User: The target is the gamma subunit of sarcosine oxidase from Rhodobacterales, with this sequence: MTRYDVTITRLPLRALFEMRGALPGDAGLPPPPAPLRLTQAGDRVLAMTGPARWLLMAPLAQEETLERALPEAVALSDTLTFFAITGLGAGQIMAVASPLDLHASAFPEDGCAFTEAFGIRALVRRLPGGFEIGVDASHADWFAAMLDRVAGCA

The starting minibinder has 64 residues: MSEKEKEIEEYLKIGKENYGLDDKQLNVLKKQLKIYLKFFNEPKEERKEYAEWLMEAIEKGAIQ

A model of the two together, with the target as the first chain:
Amino acid sequence: MTRYDVTITRLPLRALFEMRGALPGDAGLPPPPAPLRLTQAGDRVLAMTGPARWLLMAPLAQEETLERALPEAVALSDTLTFFAITGLGAGQIMAVASPLDLHASAFPEDGCAFTEAFGIRALVRRLPGGFEIGVDASHADWFAAMLDRVAGCA
Amino acid sequence: MSEKEKEIEEYLKIGKENYGLDDKQLNVLKKQLKIYLKFFNEPKEERKEYAEWLMEAIEKGAIQ
């Protein structure tokens, strides 16, 4: 049985908004530099997830302020559950979980993309020393169990 | 050949012929399209737009 040196943390809910069309300036972030990349300003993150498609993430406490500033955005805050996977073994766990090449040469520091992880849809970005992974909330308990199992946690 | 596989092959042809993607770039495109078609159920016009968005990004080196 292989054990990986990782910490797996289920993260608190966050504000999550989908936006279409021209990027609204009131989000308070510069545009991502390229497709499937993100920008970050303070605790807000903005990703380009498709043509004229944007995903904004922020602490849940900012949700009402952002809803007022971005009336065209669709609030998705309760649809994804996020996990942080950090440690020396994080890349190995992700290689077992996902067919997408998540090495730094193919998935840069500002990479942010939907992918498949353990057969389900997952939003993946880098963290210092690891990855952040968002999955549909309906699969979150199952996904947590899969992460523990692959990591070799009893 | 499944409908999804046929659609992917059509996009790979466009990527090669219209965007000049090489074999490594076409493999990147194929992987991204498989994920997209598996998890997103969009109208065909939107799927083509997404596919060409990927082709342009891969051609420019933004996606590897």

What site does it cover?

Expert: The site spans strands and loops. The target offers nonpolar surface around Pro35, Leu36, Pro51, Leu100 and Phe114, along with charged side chains such as Arg53, Glu116 and Arg121.

From the binder's second helix and the following loop, Ile35, Phe39 and Phe40 lie against the region of target Leu100, Phe114 and Arg121. From its third helix, Tyr50 and Trp53 cover target Gly50 and Pro51, with Trp53 also reaching Pro35 and Leu36. Binder Lys38 pairs with target Glu116, and binder Glu42 and Glu46 with target Arg53. All structures and binding effects here are computed by a model, not measured.

User: What does L54I do?

Expert: Predicted binding stays about the same. Leu54, in the binder's third helix, only grazes target Leu36, and isoleucine does likewise. Moving the side chain's branch point brings no closer packing, so the starting design remains the baseline.

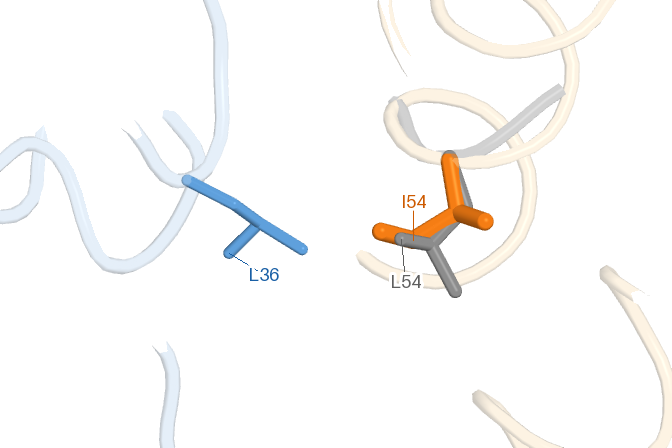
L54I beside target Leu36, with the old side chain in gray, the new one in orange and the target residue in blue. Each close-up shows one of several predicted models, with close polar atoms joined by dashes; the description keeps to bonds found in a majority of the models.

User: How about A62Q?

Expert: This mutant scores above the baseline and replaces it. Ala62, in the binder's C-terminal loop, hydrogen bonds through its backbone to target Arg37. The longer glutamine rests against target Ala34. Extra reach beyond alanine's methyl group plausibly helps the loop meet this stretch of the target.

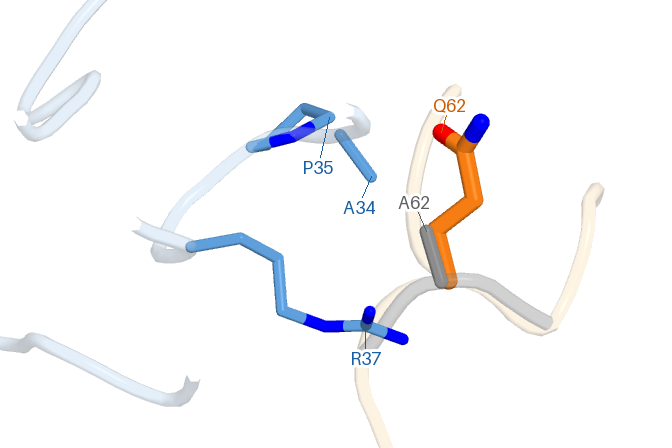
A62Q with target Ala34, Pro35 and Arg37.

User: With Gln62 in place, what happens with S2T?

Expert: The predicted effect is neutral, and Ser2 stays. Neither serine nor threonine keeps a contact with the target from this loop at the binder's N-terminus, so the added methyl has no partner there.

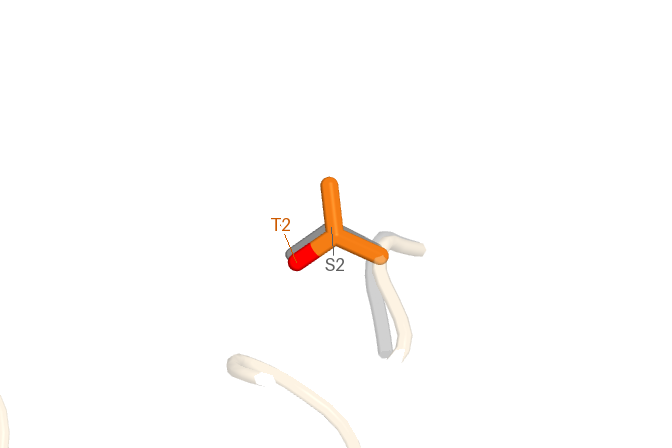
S2T, with no target residue near enough to show.

User: And K34E?

Expert: It scores level with the baseline and is not kept. Binder position 34 lies in the second helix, next to the interface residue Ile35, yet neither lysine nor glutamate engages the target consistently. That probably explains why even a charge reversal is tolerated.

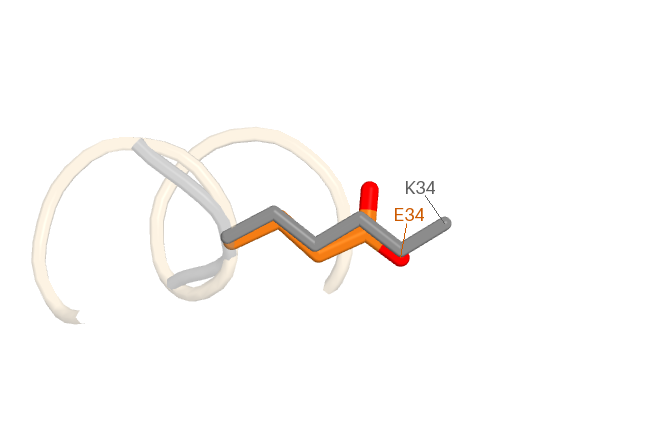
K34E, with no target residue in drawing range.

User: What comes of Q32Y?

Expert: Predicted affinity rises, making Q32Y+A62Q the baseline. Gln32, in the binder's second helix, only brushes target Leu36 and Leu100, whereas tyrosine packs against both. A broad aromatic ring likely suits these leucines better than a flexible polar amide. One helical turn away, binder Ile35 also gains contact with target Pro99.

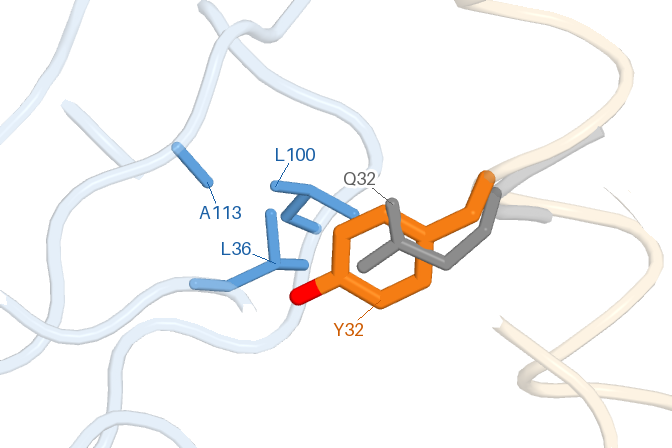
Q32Y among target Leu36, Leu100 and Ala113.

User: What about Y32T at that position?

Expert: That is predicted to weaken binding, so Tyr32 stays. Threonine loses the ring's packing against target Leu36 and Leu100, and binder Ile35 loses its own contact with Leu100. The short side chain seems unable to span the gap, and the ring may also help seat its neighbour.

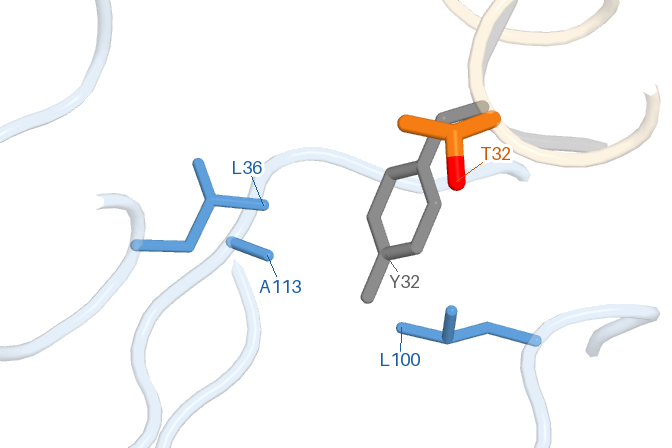
Y32T among target Leu36, Leu100 and Ala113.

User: How does Q64L fare?

Expert: There is no clear predicted gain or loss. Gln64, at the binder's C-terminus, skims target Ser105 and Ala106, while leucine settles against Ala106. That is a reasonable nonpolar pairing, but a chain end may be too mobile to profit from it. The baseline keeps glutamine.

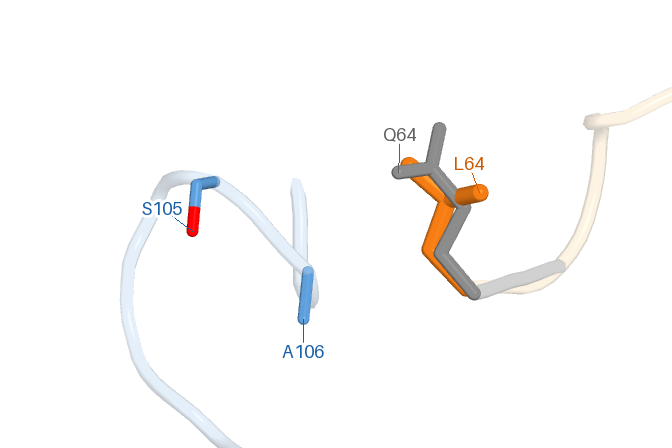
Q64L near target Ser105 and Ala106.

User: What is the effect of F39Y?

Expert: Predicted affinity holds steady, and Phe39 is retained in the binder's second helix. Either ring lies against target Glu116, Ile120 and Arg121. Tyrosine adds hydrogen bonds to Glu116 and the backbone of target Gly119, while binder Lys38 stops packing against Glu116. That loss, or the cost of taking a hydroxyl out of water, may offset the new bonds.

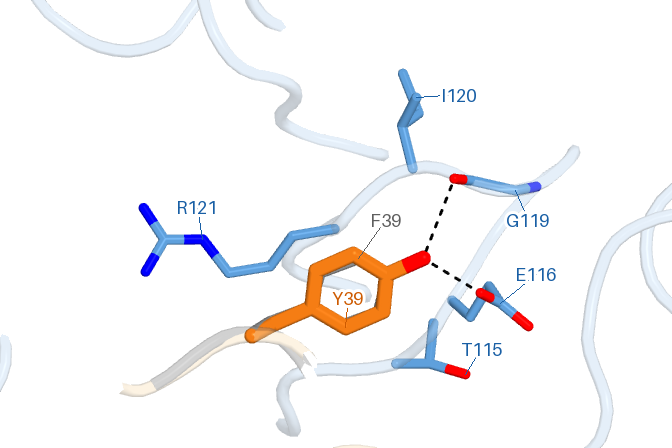
F39Y with target Thr115, Glu116, Gly119, Ile120 and Arg121.

User: And E49A?

Expert: The mutant scores about even with the baseline, which stands. Glu49, in the binder's third helix, leans on target Pro51, and alanine hardly reaches it. This suggests that the glutamate's packing contributes little.

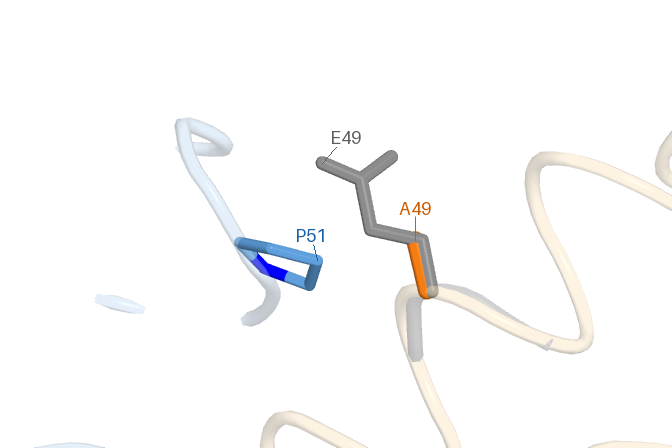
E49A beside target Pro51.

User: What does E49D give?

Expert: Its predicted effect is negligible, so it is set aside. Aspartate keeps the charge but, being shorter, only grazes target Pro51. Elsewhere, binder Gln62 shifts from target Ala34 to Pro35, and binder Glu46 loses a salt bridge that it makes to target Arg20 in the baseline. The interface appears to absorb these rearrangements.

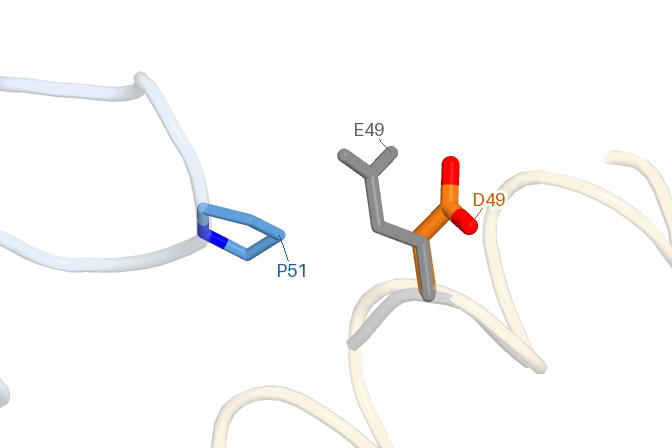
E49D beside target Pro51.

User: How does L54M compare?

Expert: It leaves predicted binding much as it is. Flexible methionine packs against target Leu36, which the binder's leucine only brushes. The contacts do not explain why this closer fit brings no gain, and Leu54 stays.

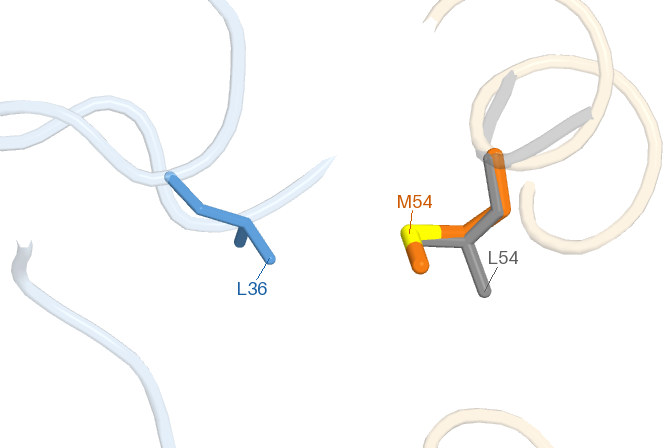
L54M next to target Leu36.

User: What happens with Q62N?

Expert: It scores on a par with the baseline, so Gln62 remains. Asparagine gives up the packing against target Ala34 and hydrogen bonds to the backbone of target Pro35. Both versions bond through their own backbone to target Arg37.

Further away, binder Phe39 gains contact with target Gly119, and binder Gln64 forms a hydrogen bond with target Ala106, backbone to backbone. Binder Glu46 loses its bridge to target Arg20, and binder Ala57 leaves target Pro35. These shifts may roughly cancel.

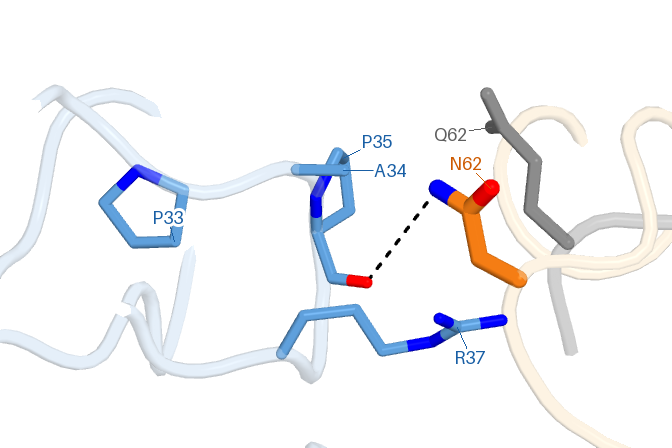
Q62N with target Pro33, Ala34, Pro35 and Arg37.

User: What about E49K?

Expert: Predicted affinity is essentially unchanged, and so is the baseline. Lysine makes only glancing contact with target Pro51, where glutamate packs. Proline has no charge to complement, which fits the apparent indifference to charge at this binder position.

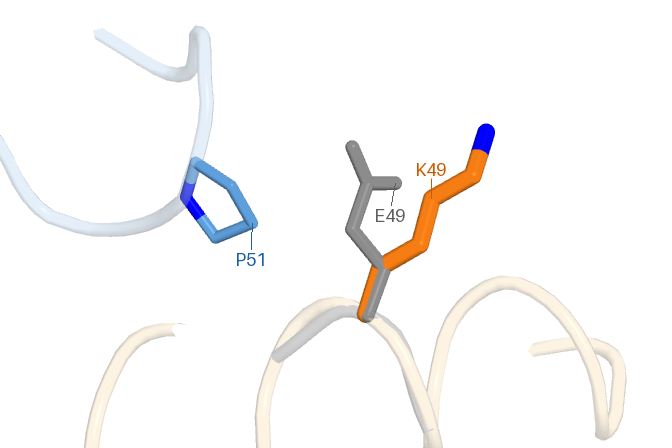
E49K beside target Pro51.

User: And E49Y?

Expert: The predicted effect is neutral again, so Glu49 stays. Tyrosine rests on target Pro51 as glutamate does, while the bridge from binder Glu46 to target Arg20 disappears. Aromatic rings often pair well with proline, but here small, charged and aromatic side chains all fare alike.

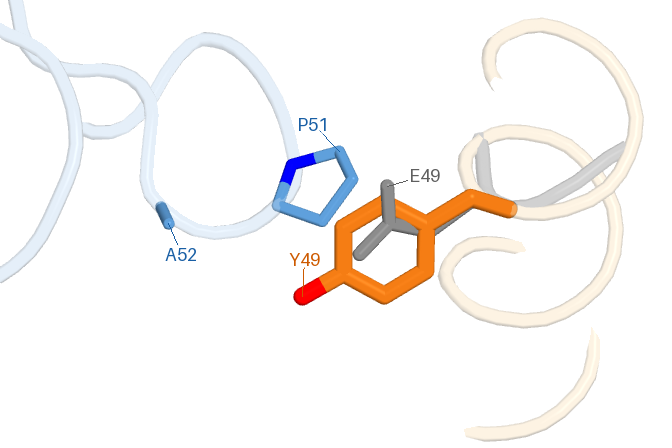
E49Y near target Pro51 and Ala52.

User: How does E46L do?

Expert: It scores about the same and is not carried forward. Glu46, in the binder's third helix, forms salt bridges with target Arg20 and Arg53, whereas leucine scarcely meets either. Charged groups give up favorable interactions with water in order to pair, so these bridges may offer little net benefit.

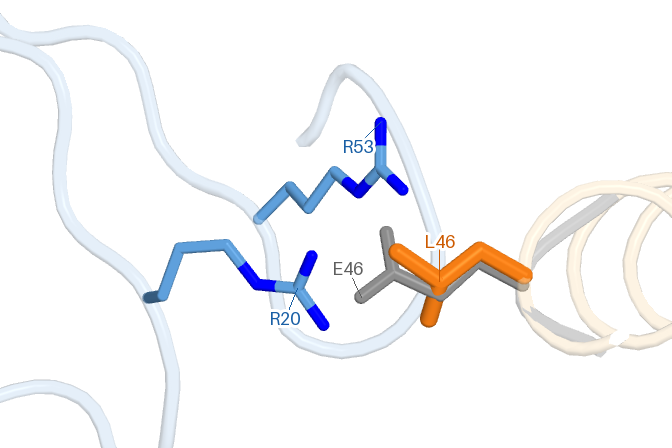
E46L facing target Arg20 and Arg53.

User: What does Q64Y do?

Expert: No predicted gain or loss emerges, and glutamine stays. Tyrosine lies against target Ser105 and Ala106, turning light contact into fuller packing. As with leucine, covering more of this target loop from the binder's tip seems to count for little.

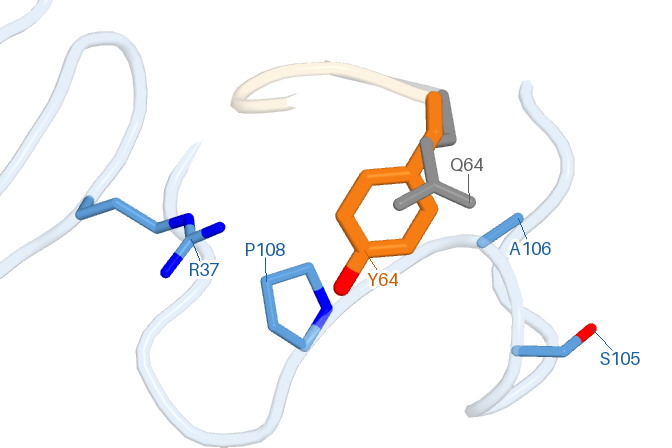
Q64Y with target Arg37, Ser105, Ala106 and Pro108.

User: And Q64V?

Expert: Predicted binding hardly moves, leaving the baseline in place. Valine, like glutamine, just skims target Ser105 and Ala106. With so little contact, swapping a polar side chain for a nonpolar one probably matters little.

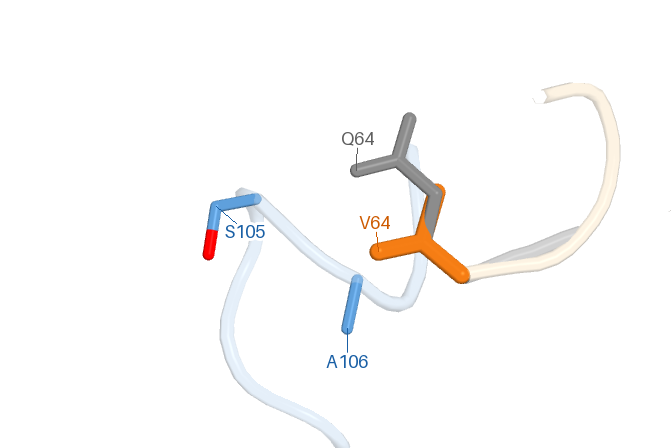
Q64V near target Ser105 and Ala106.

User: What is the outcome of Q62E?

Expert: It scores level with the baseline and is not adopted. Glutamate packs against target Pro35 instead of Ala34 and keeps the backbone hydrogen bond to target Arg37, without forming a salt bridge to it. Since glutamine, asparagine and glutamate perform similarly, the advantage over alanine probably does not depend on touching Ala34 specifically.

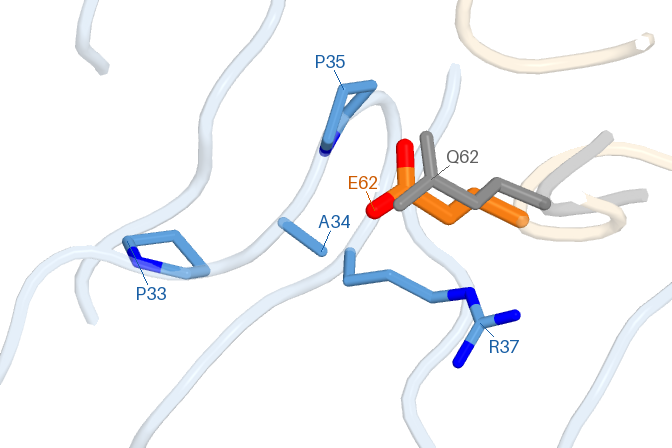
Q62E with target Pro33, Ala34, Pro35 and Arg37.

User: Which design is best overall?

Expert: Q32Y+A62Q scores far above the starting design, and its interface is predicted with confidence. Its sequence is: MSEKEKEIEEYLKIGKENYGLDDKQLNVLKKYLKIYLKFFNEPKEERKEYAEWLMEAIEKGQIQ

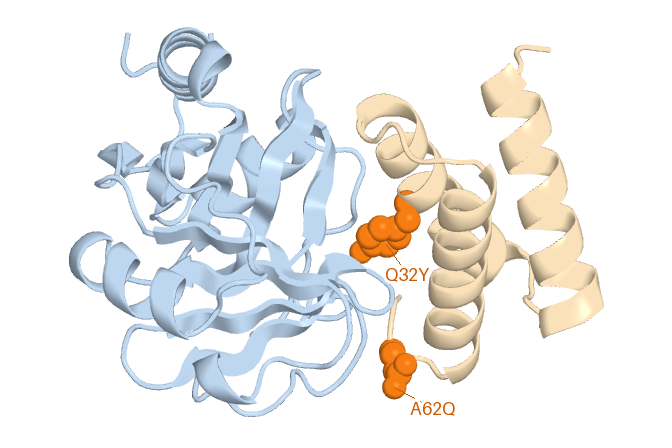
The whole complex, with the target in pale blue, the binder in pale orange and the Q32Y+A62Q side chains as orange spheres.

User: What does this target want from a binder?

Expert: The predictions favor a large ring at binder position 32, where tyrosine reaches target Leu36 and Leu100 and outperforms glutamine and threonine. At binder position 62, they favor a polar side chain larger than alanine, lying by target Ala34 and Pro35 while the backbone bonds to Arg37.

The rest of the modelled interface relies largely on nonpolar and aromatic side chains. Binder Ile35 meets target Pro99, Leu100 and Thr115. Binder Phe39 and Phe40 cover the area around target Phe114, Ile120 and Arg121, with tyrosine equally acceptable at 39. Binder Tyr50 and Trp53 cover target Gly50 and Pro51, and Trp53 extends to Leu36. Binder Lys38 and Glu42 complement the charges of target Glu116 and Arg53. Apart from Phe39, these residues are never varied, so their importance is inferred from contacts alone.

Binder positions 2, 34, 46, 49, 54 and 64 tolerate the changes tried without a predicted gain. The predictions argue against a short side chain at 32, against alanine at 62, and against assuming that every added contact or hydrogen bond improves a design.